Nanobody variants against a Bdellovibrionales acylphosphatase

Target acylphosphatase: MSLVLRHYLISGRVQGVGYRAFSQEQAESLGLKGWVRNLNSGEVEILAEGSPFALQEFEKALKEGPASSQVDGLKFVDLSDPMELSGFEVIENGEEPWRKDSFV

Starting nanobody (numbered sequentially along the chain, as is the target): EVQLVESGGGLVQPGGSLRLSCVGSGRTLSDYITGWYRQAPGQEPEFLARIILSGRTFYADSVKGRFTISRDLAKSTVYLQMDYLKPEDTAVYYCNAFALYEDDAAWGQGTQVTVSS

This is the structural model for those sequences.
Amino acid sequence: MSLVLRHYLISGRVQGVGYRAFSQEQAESLGLKGWVRNLNSGEVEILAEGSPFALQEFEKALKEGPASSQVDGLKFVDLSDPMELSGFEVIENGEEPWRKDSFV
Amino acid sequence: EVQLVESGGGLVQPGGSLRLSCVGSGRTLSDYITGWYRQAPGQEPEFLARIILSGRTFYADSVKGRFTISRDLAKSTVYLQMDYLKPEDTAVYYCNAFALYEDDAAWGQGTQVTVSS
């Protein structure tokens, strides 16, 4: 199984510019599962699971962003153990970056 | 592993149409997300269109309204209908396919499309 679970933080002028909706559409087109949200920091946060090819294509799109955005940075880490995610959703804003619950 | 072969490229006048075909073999395309890219000399490959497992389609803004992706799973074929072609559409067109259980996408050899008067 070639699934990769990847956690992204995107910085720049990325909130209030349609970035989450753009991210959702891109992820859906690539068969990715996960979610996107705004953080209080001003970053956009994404959790995405899919094939290495799909994630590579996703990252190209994320670095460009929608026309009204300006992406200053994109950081990611790969997480162990794929999750059983369904769909790709825009979720409620977060205060701090997500991390897997220790109680799993 | 799926193998892909494109066809249908050629020389066409501005405003004209072409239909590209991409025939898959080795595995059924029903398990694959399939799409079309193009690359002009000295340029990065450009995504054009994709069709996912459900049949839903997605397009780059540059071709939306002019290009239509479709597929016929019984014939293991993906199509790109290209209408209102412009000189800037001149490129080598590639189809690709990827699935969750494969690390790399499969790519065809490419077919040349030239839009010129």
């Amino acid at each position: 199984m070639s699934l990769v679970l990847r956690h992204y933080l995107i910085s720049g002028r990325v909130q209030g510019v349609g970035y989450r909706a753009f991210s959702q559409e891109q992820a859906e087109s690539l068969g990715l599962k996960g979610w996107v949200r705004n953080l209080n920091s001003g970053e956009v946060e994404i959790l995405a699971e899919g094939s290495p090819f799909a994630l590579q294509e996703f990252e190209k799109a994320l670095k460009e962003g929608p026309a009204s955005s300006q992406v200053d940075g994109l950081k990611f880490v790969d997480l162990s153990d794929p999750m059983e995610l369904s769909g790709f959703e825009v979720i409620e804003n977060g205060e701090e970056p997500w991390r897997k619950d220790s109680f799993v | 592993e799926v193998q892909l072969v494109e066809s249908g490229g050629g020389l066409v006048q501005p405003g004209g149409s072409l239909r590209l075909s991409c025939v898959g073999s080795g595995r059924t395309l029903s398990d694959y997300i399939t799409g079309w890219y193009r690359q002009a000399p000295g340029q990065e490959p450009e995504f054009l269109a994709r069709i996912i497992l459900s049949g839903r389609t997605f397009y780059a803004d540059s071709v939306k309204g002019r290009f239509t992706i479709s597929r016929d799973l019984a014939k293991s074929t993906v199509y790109l209908q290209m209408d209102y072609l412009k000189p800037e559409d001149t490129a080598v067109y590639y189809c690709n396919a990827f699935a969750l259980y494969e690390d790399d996408a499969a790519w065809g050899q490419g077919t040349q499309v030239t839009v010129s008067s």

All structures and outcomes here were computed, and no affinity was measured.

The first candidate combined F to L at position 58, in CDR2, with F to M at position 98, in CDR3, and was predicted to bind far worse than its parent, the starting design. Binder F58 had lain against E25, E28 and S29 on a target helix, while F98 had rested on the target's L30, F53 and A54. Without these rings, no reliable binding pose emerged. The loss could not be assigned to either mutation alone, and the starting design remained the parent.

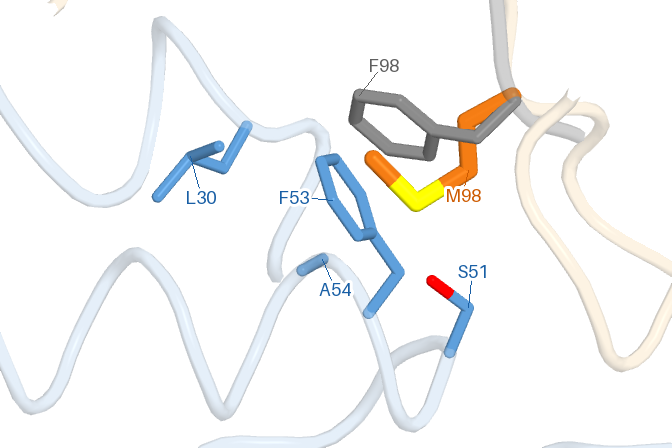
F to M at position 98, overlaid on the parent's pose near target L30, F53 and A54, with the old side chain gray, the new one orange and target residues blue. Dashes in these pictures mark polar contacts in a single prediction; the text goes by what most predictions agree on, which may be fewer bonds.

The next mutation was F to H at position 58, and predicted binding weakened sharply. The complex could no longer be modelled with confidence. Histidine keeps a flat ring but is smaller and more polar, so it may have been a poor cover for target S29 and the carbon stems of E25 and E28. It was dropped.

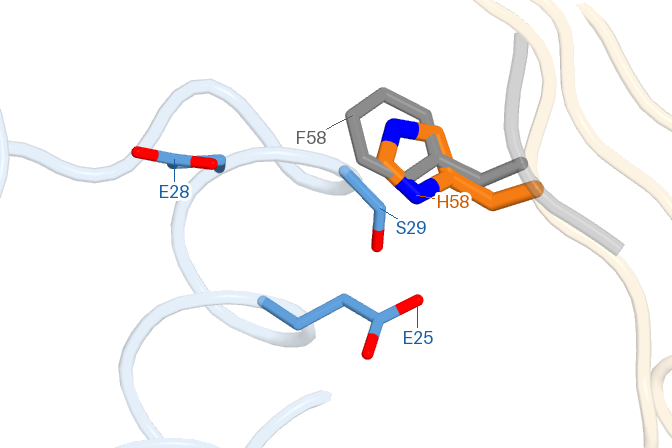
F to H at position 58, beside target E25, E28 and S29.

Against the parent, the variant with F to S at position 58 lost heavily on predicted affinity and was discarded. Again there was no dependable pose. Serine can form hydrogen bonds, but it offers almost none of the surface that phenylalanine had laid along this polar stretch of helix.

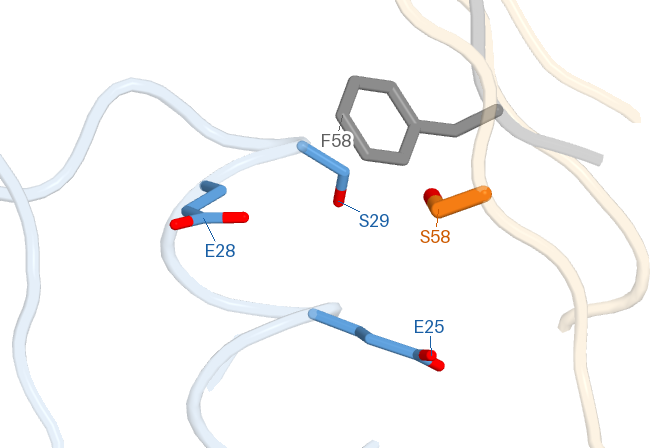
F to S at position 58, with target E25, E28 and S29.

The binder with R to H at position 56, in CDR2, underperformed the parent in the prediction and was set aside. R56 had formed a salt bridge with target E28, whereas H56 held no consistent contact. Histidine is shorter and mostly uncharged at neutral pH, which probably cost it both the reach and the attraction.

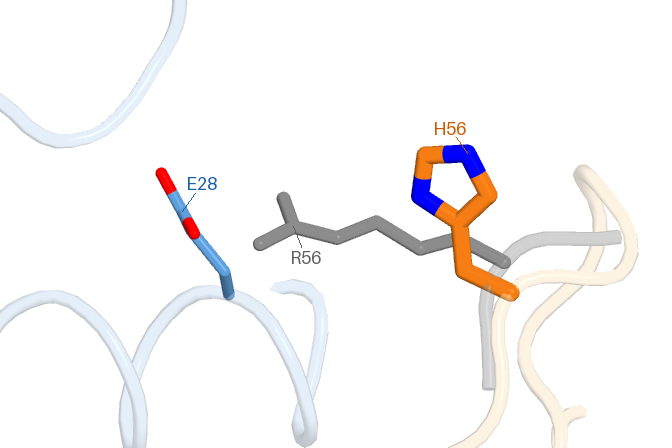
R to H at position 56, near target E28.

For R to Y at position 50, also in CDR2, the computed binding call was much weaker. R50 had hydrogen-bonded to target S29 and leaned on L30, and the variant had no trustworthy pose. A rigid ring may have been unable to match arginine's flexible stem and polar tip. R50 stayed.

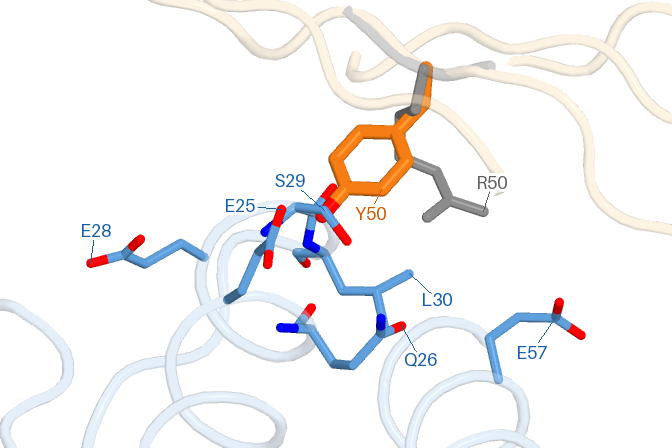
R to Y at position 50, overlaid on the parent's pose near target S29 and L30.

The variant with F to I at position 98 lost by a wide margin on modelled affinity and was not kept. Its placement on the target was uncertain. Isoleucine is hydrophobic too, so the nonpolar patch of target L30, F53 and A54 seemed to need the size or flat shape of a ring as well.

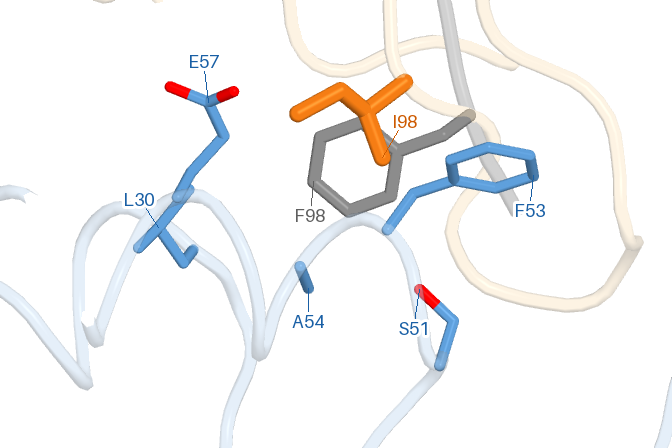
F to I at position 98, among target L30, F53 and A54.

With F to V at position 98, the binder was predicted to fall far short of the parent, and no convincing complex formed in the model. Valine is smaller than isoleucine and presumably could not span the patch from target L30 to A54 either. F98 was retained.

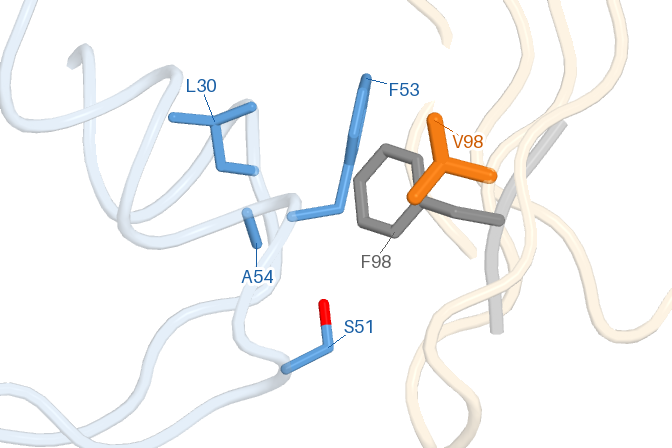
F to V at position 98, facing target L30, F53 and A54.

The mutation L to P at position 100, in CDR3, improved predicted binding. L100 had only grazed target S2, L3, G50 and S51, and P100 was similarly peripheral, brushing L3, G31, G50 and S51. The neighbouring binder residue Y101, however, now lay against target K33. Proline restricts the backbone, so the benefit may have come from a changed loop shape. This candidate became the parent.

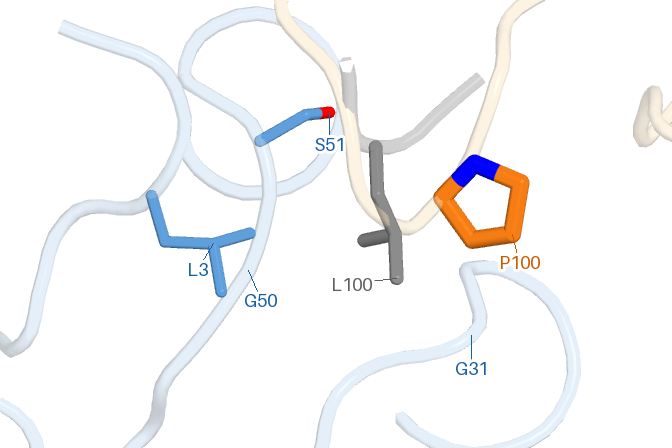
L to P at position 100, near target L3, G31, G50 and S51.

Against the new parent, A to S at position 105, in CDR3, roughly tied on predicted affinity. Both side chains sat against target F53, suggesting that a small, neutral hydroxyl was tolerated there but added nothing. The parent kept its alanine.

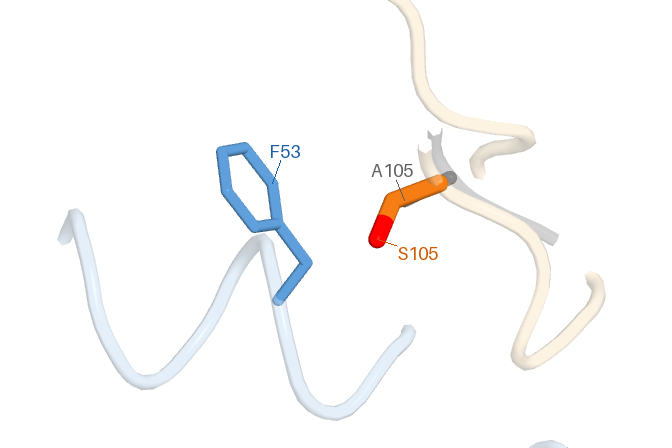
A to S at position 105, beside target F53.

The binder with both E to A at position 102 and A to V at position 105 was predicted to outbind the parent. In CDR3, E102 had skimmed target S2 and S51, and A102 just reached L3 and S51. V105 met target F53 as alanine had. Valine might have supplied more nonpolar surface, or removing a negative charge might have suited this acidic target, but the contacts did not distinguish these explanations. Both mutations were carried forward.

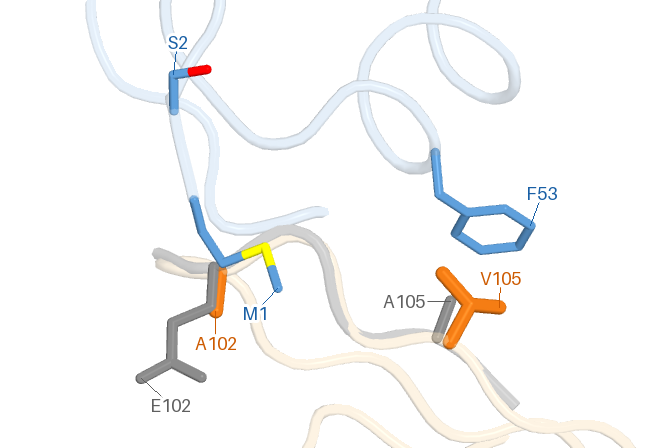
E to A at position 102 and A to V at position 105, with target M1, S2 and F53.

F to S at position 58 was then tried on this updated parent, and the predicted binding call was far weaker. This time the model showed what was missing: F58 had covered target E25, E28 and S29, while S58 made only glancing contact with S29. The changes in CDR3 had apparently not relieved the need for the ring, which stayed.

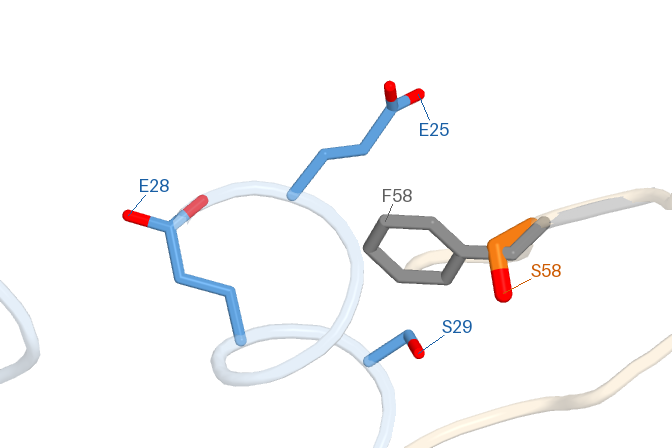
F to S at position 58 in the updated parent, beside target E25, E28 and S29.

The variant with P to T at position 100 came out about level on computed affinity. T100 brushed target L3 and G31 as proline had, though no longer S51, and binder F98 lost its contact with target A54. Proline was evidently not the only acceptable residue. Threonine, branched close to the backbone, might have supported a comparable loop shape. P100 remained in the parent.

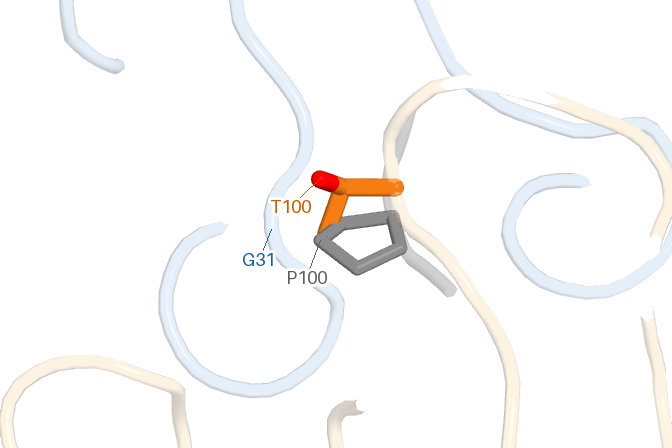
P to T at position 100, near target G31.

The binder with V to E at position 105 was predicted to underperform the parent badly and was rejected. E105 still lay against target F53, so the contacts alone did not explain the drop. Alanine, serine and valine had all been acceptable, which suggested that the trouble was a longer, negatively charged side chain held against a hydrophobic ring.

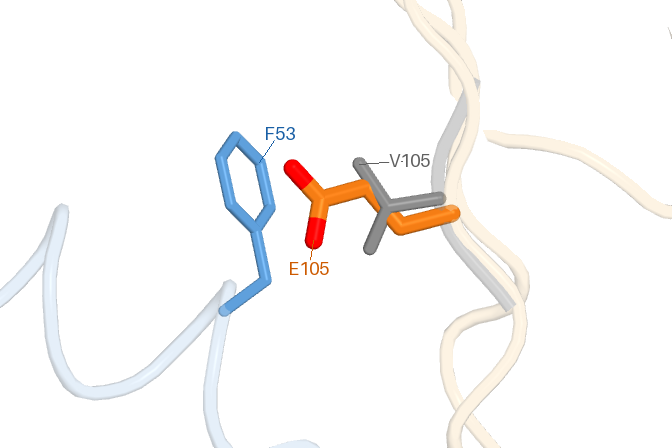
V to E at position 105, next to target F53.

With I to T at position 33, in CDR1, modelled binding weakened greatly. Binder I33 had nestled against target L30, but T33 only grazed S29, and binder F98 lost touch with target A54. The smaller, more polar side chain probably left the hydrophobic cluster around L30 underfilled. The mutation was dropped.

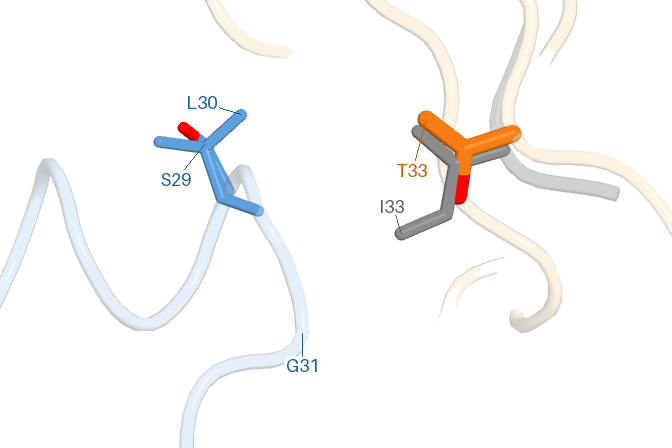
I to T at position 33, near target S29, L30 and G31.

Against the parent, Y to R at position 101, in CDR3, won on predicted affinity. Y101 had rested on target K33. R101 kept that contact, added one with L3 and formed a salt bridge with E49 on a target strand. The backbone of binder P100 also gained a hydrogen bond to the backbone of target S51. These additions appeared to outweigh placing a positive charge close to K33, and the candidate became the parent.

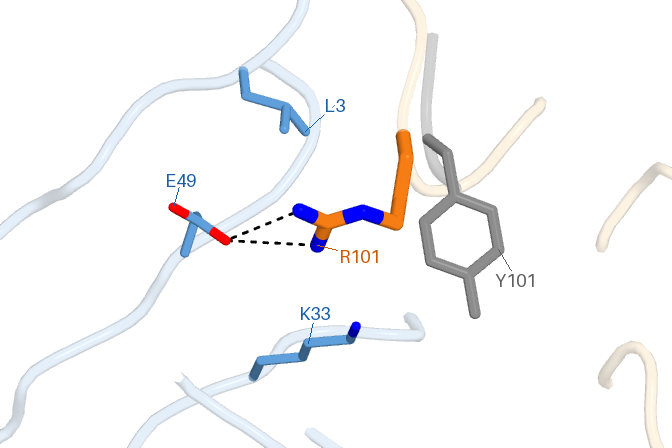
Y to R at position 101, with target L3, K33 and E49.

The binder combining R to L at position 50 with F to R at position 58 was predicted to bind far less well than the parent, with no credible pose. R50 had rested on target S29 and L30 and hydrogen-bonded to S29, a bond leucine's side chain cannot make. Arginine at 58 might have complemented target E25 and E28, but it removed the ring that had covered them. The separate effects were unresolved, and neither mutation was kept.

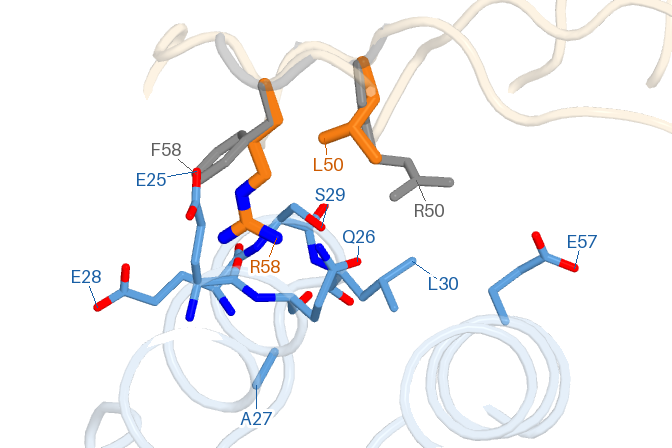
R to L at position 50 and F to R at position 58, overlaid on the parent's pose near target E25, E28, S29 and L30.

For I to Y at position 33, predicted binding fell steeply, and the model could not place the binder with confidence. Tyrosine may have been too bulky for the space isoleucine had filled beside target L30. Taken with the threonine result, this pointed to a need for a medium-sized nonpolar side chain. I33 stayed.

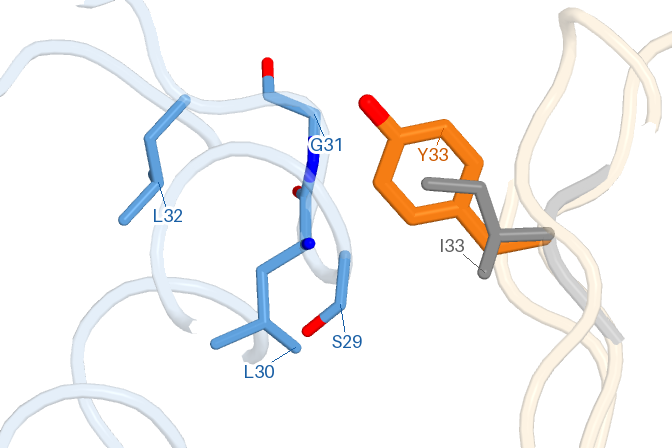
I to Y at position 33, overlaid on the parent's pose near target S29, L30 and G31.

The variant with F to T at position 98 lost to the parent on predicted affinity and was not adopted. T98 kept contact with target F53 but gave up L30 and A54. Binder N96 also left target F53, R101 left L3, and the backbone bond between P100 and target S51 disappeared. A new hydrogen bond from R101 to the backbone of target E49 did not compensate. The decline was milder than with isoleucine or valine, but the parent differed, so those substitutions could not be compared directly.

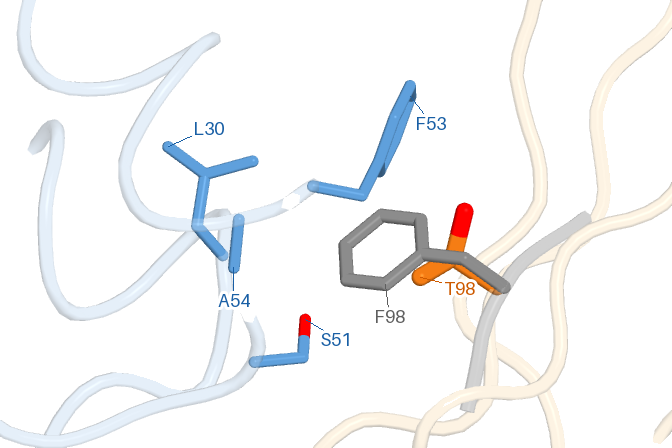
F to T at position 98, with target L30, S51, F53 and A54.

The best design overall carried L to P at position 100, Y to R at 101, E to A at 102 and A to V at 105, all in CDR3. It was predicted to bind far better than the starting nanobody, and its interface was modelled with confidence.

Final nanobody: EVQLVESGGGLVQPGGSLRLSCVGSGRTLSDYITGWYRQAPGQEPEFLARIILSGRTFYADSVKGRFTISRDLAKSTVYLQMDYLKPEDTAVYYCNAFAPRADDVAWGQGTQVTVSS

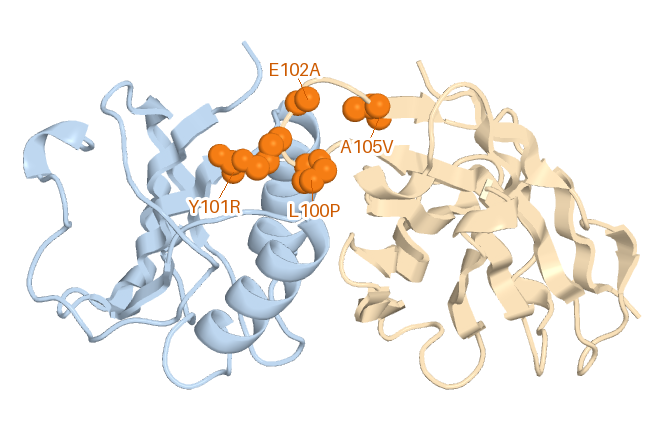
The whole final complex, with the target pale blue, the binder pale orange and the side chains that differ from the start as orange spheres.

For this target, the predictions favored close nonpolar cover of its helices. Binder F98 spanned target L30, F53 and A54, F58 lay along E25, E28 and S29, and I33 fitted against L30. Position 105, facing target F53, accepted small uncharged side chains. Binder N96 and framework W107 also met F53, and I52 met S29, while framework Y37 hydrogen-bonded to target E57, although these positions were never varied.

Around that core, the predictions favored arginine at binder position 50 for target S29 and L30, at 56 for E28 and at 101 for E49. Position 100 did well with proline, and about equally with threonine. They argued against smaller or more polar replacements for either phenylalanine, against trading I33 for something small and polar or much bulkier, against giving up R50 or R56, and against a negative charge beside target F53.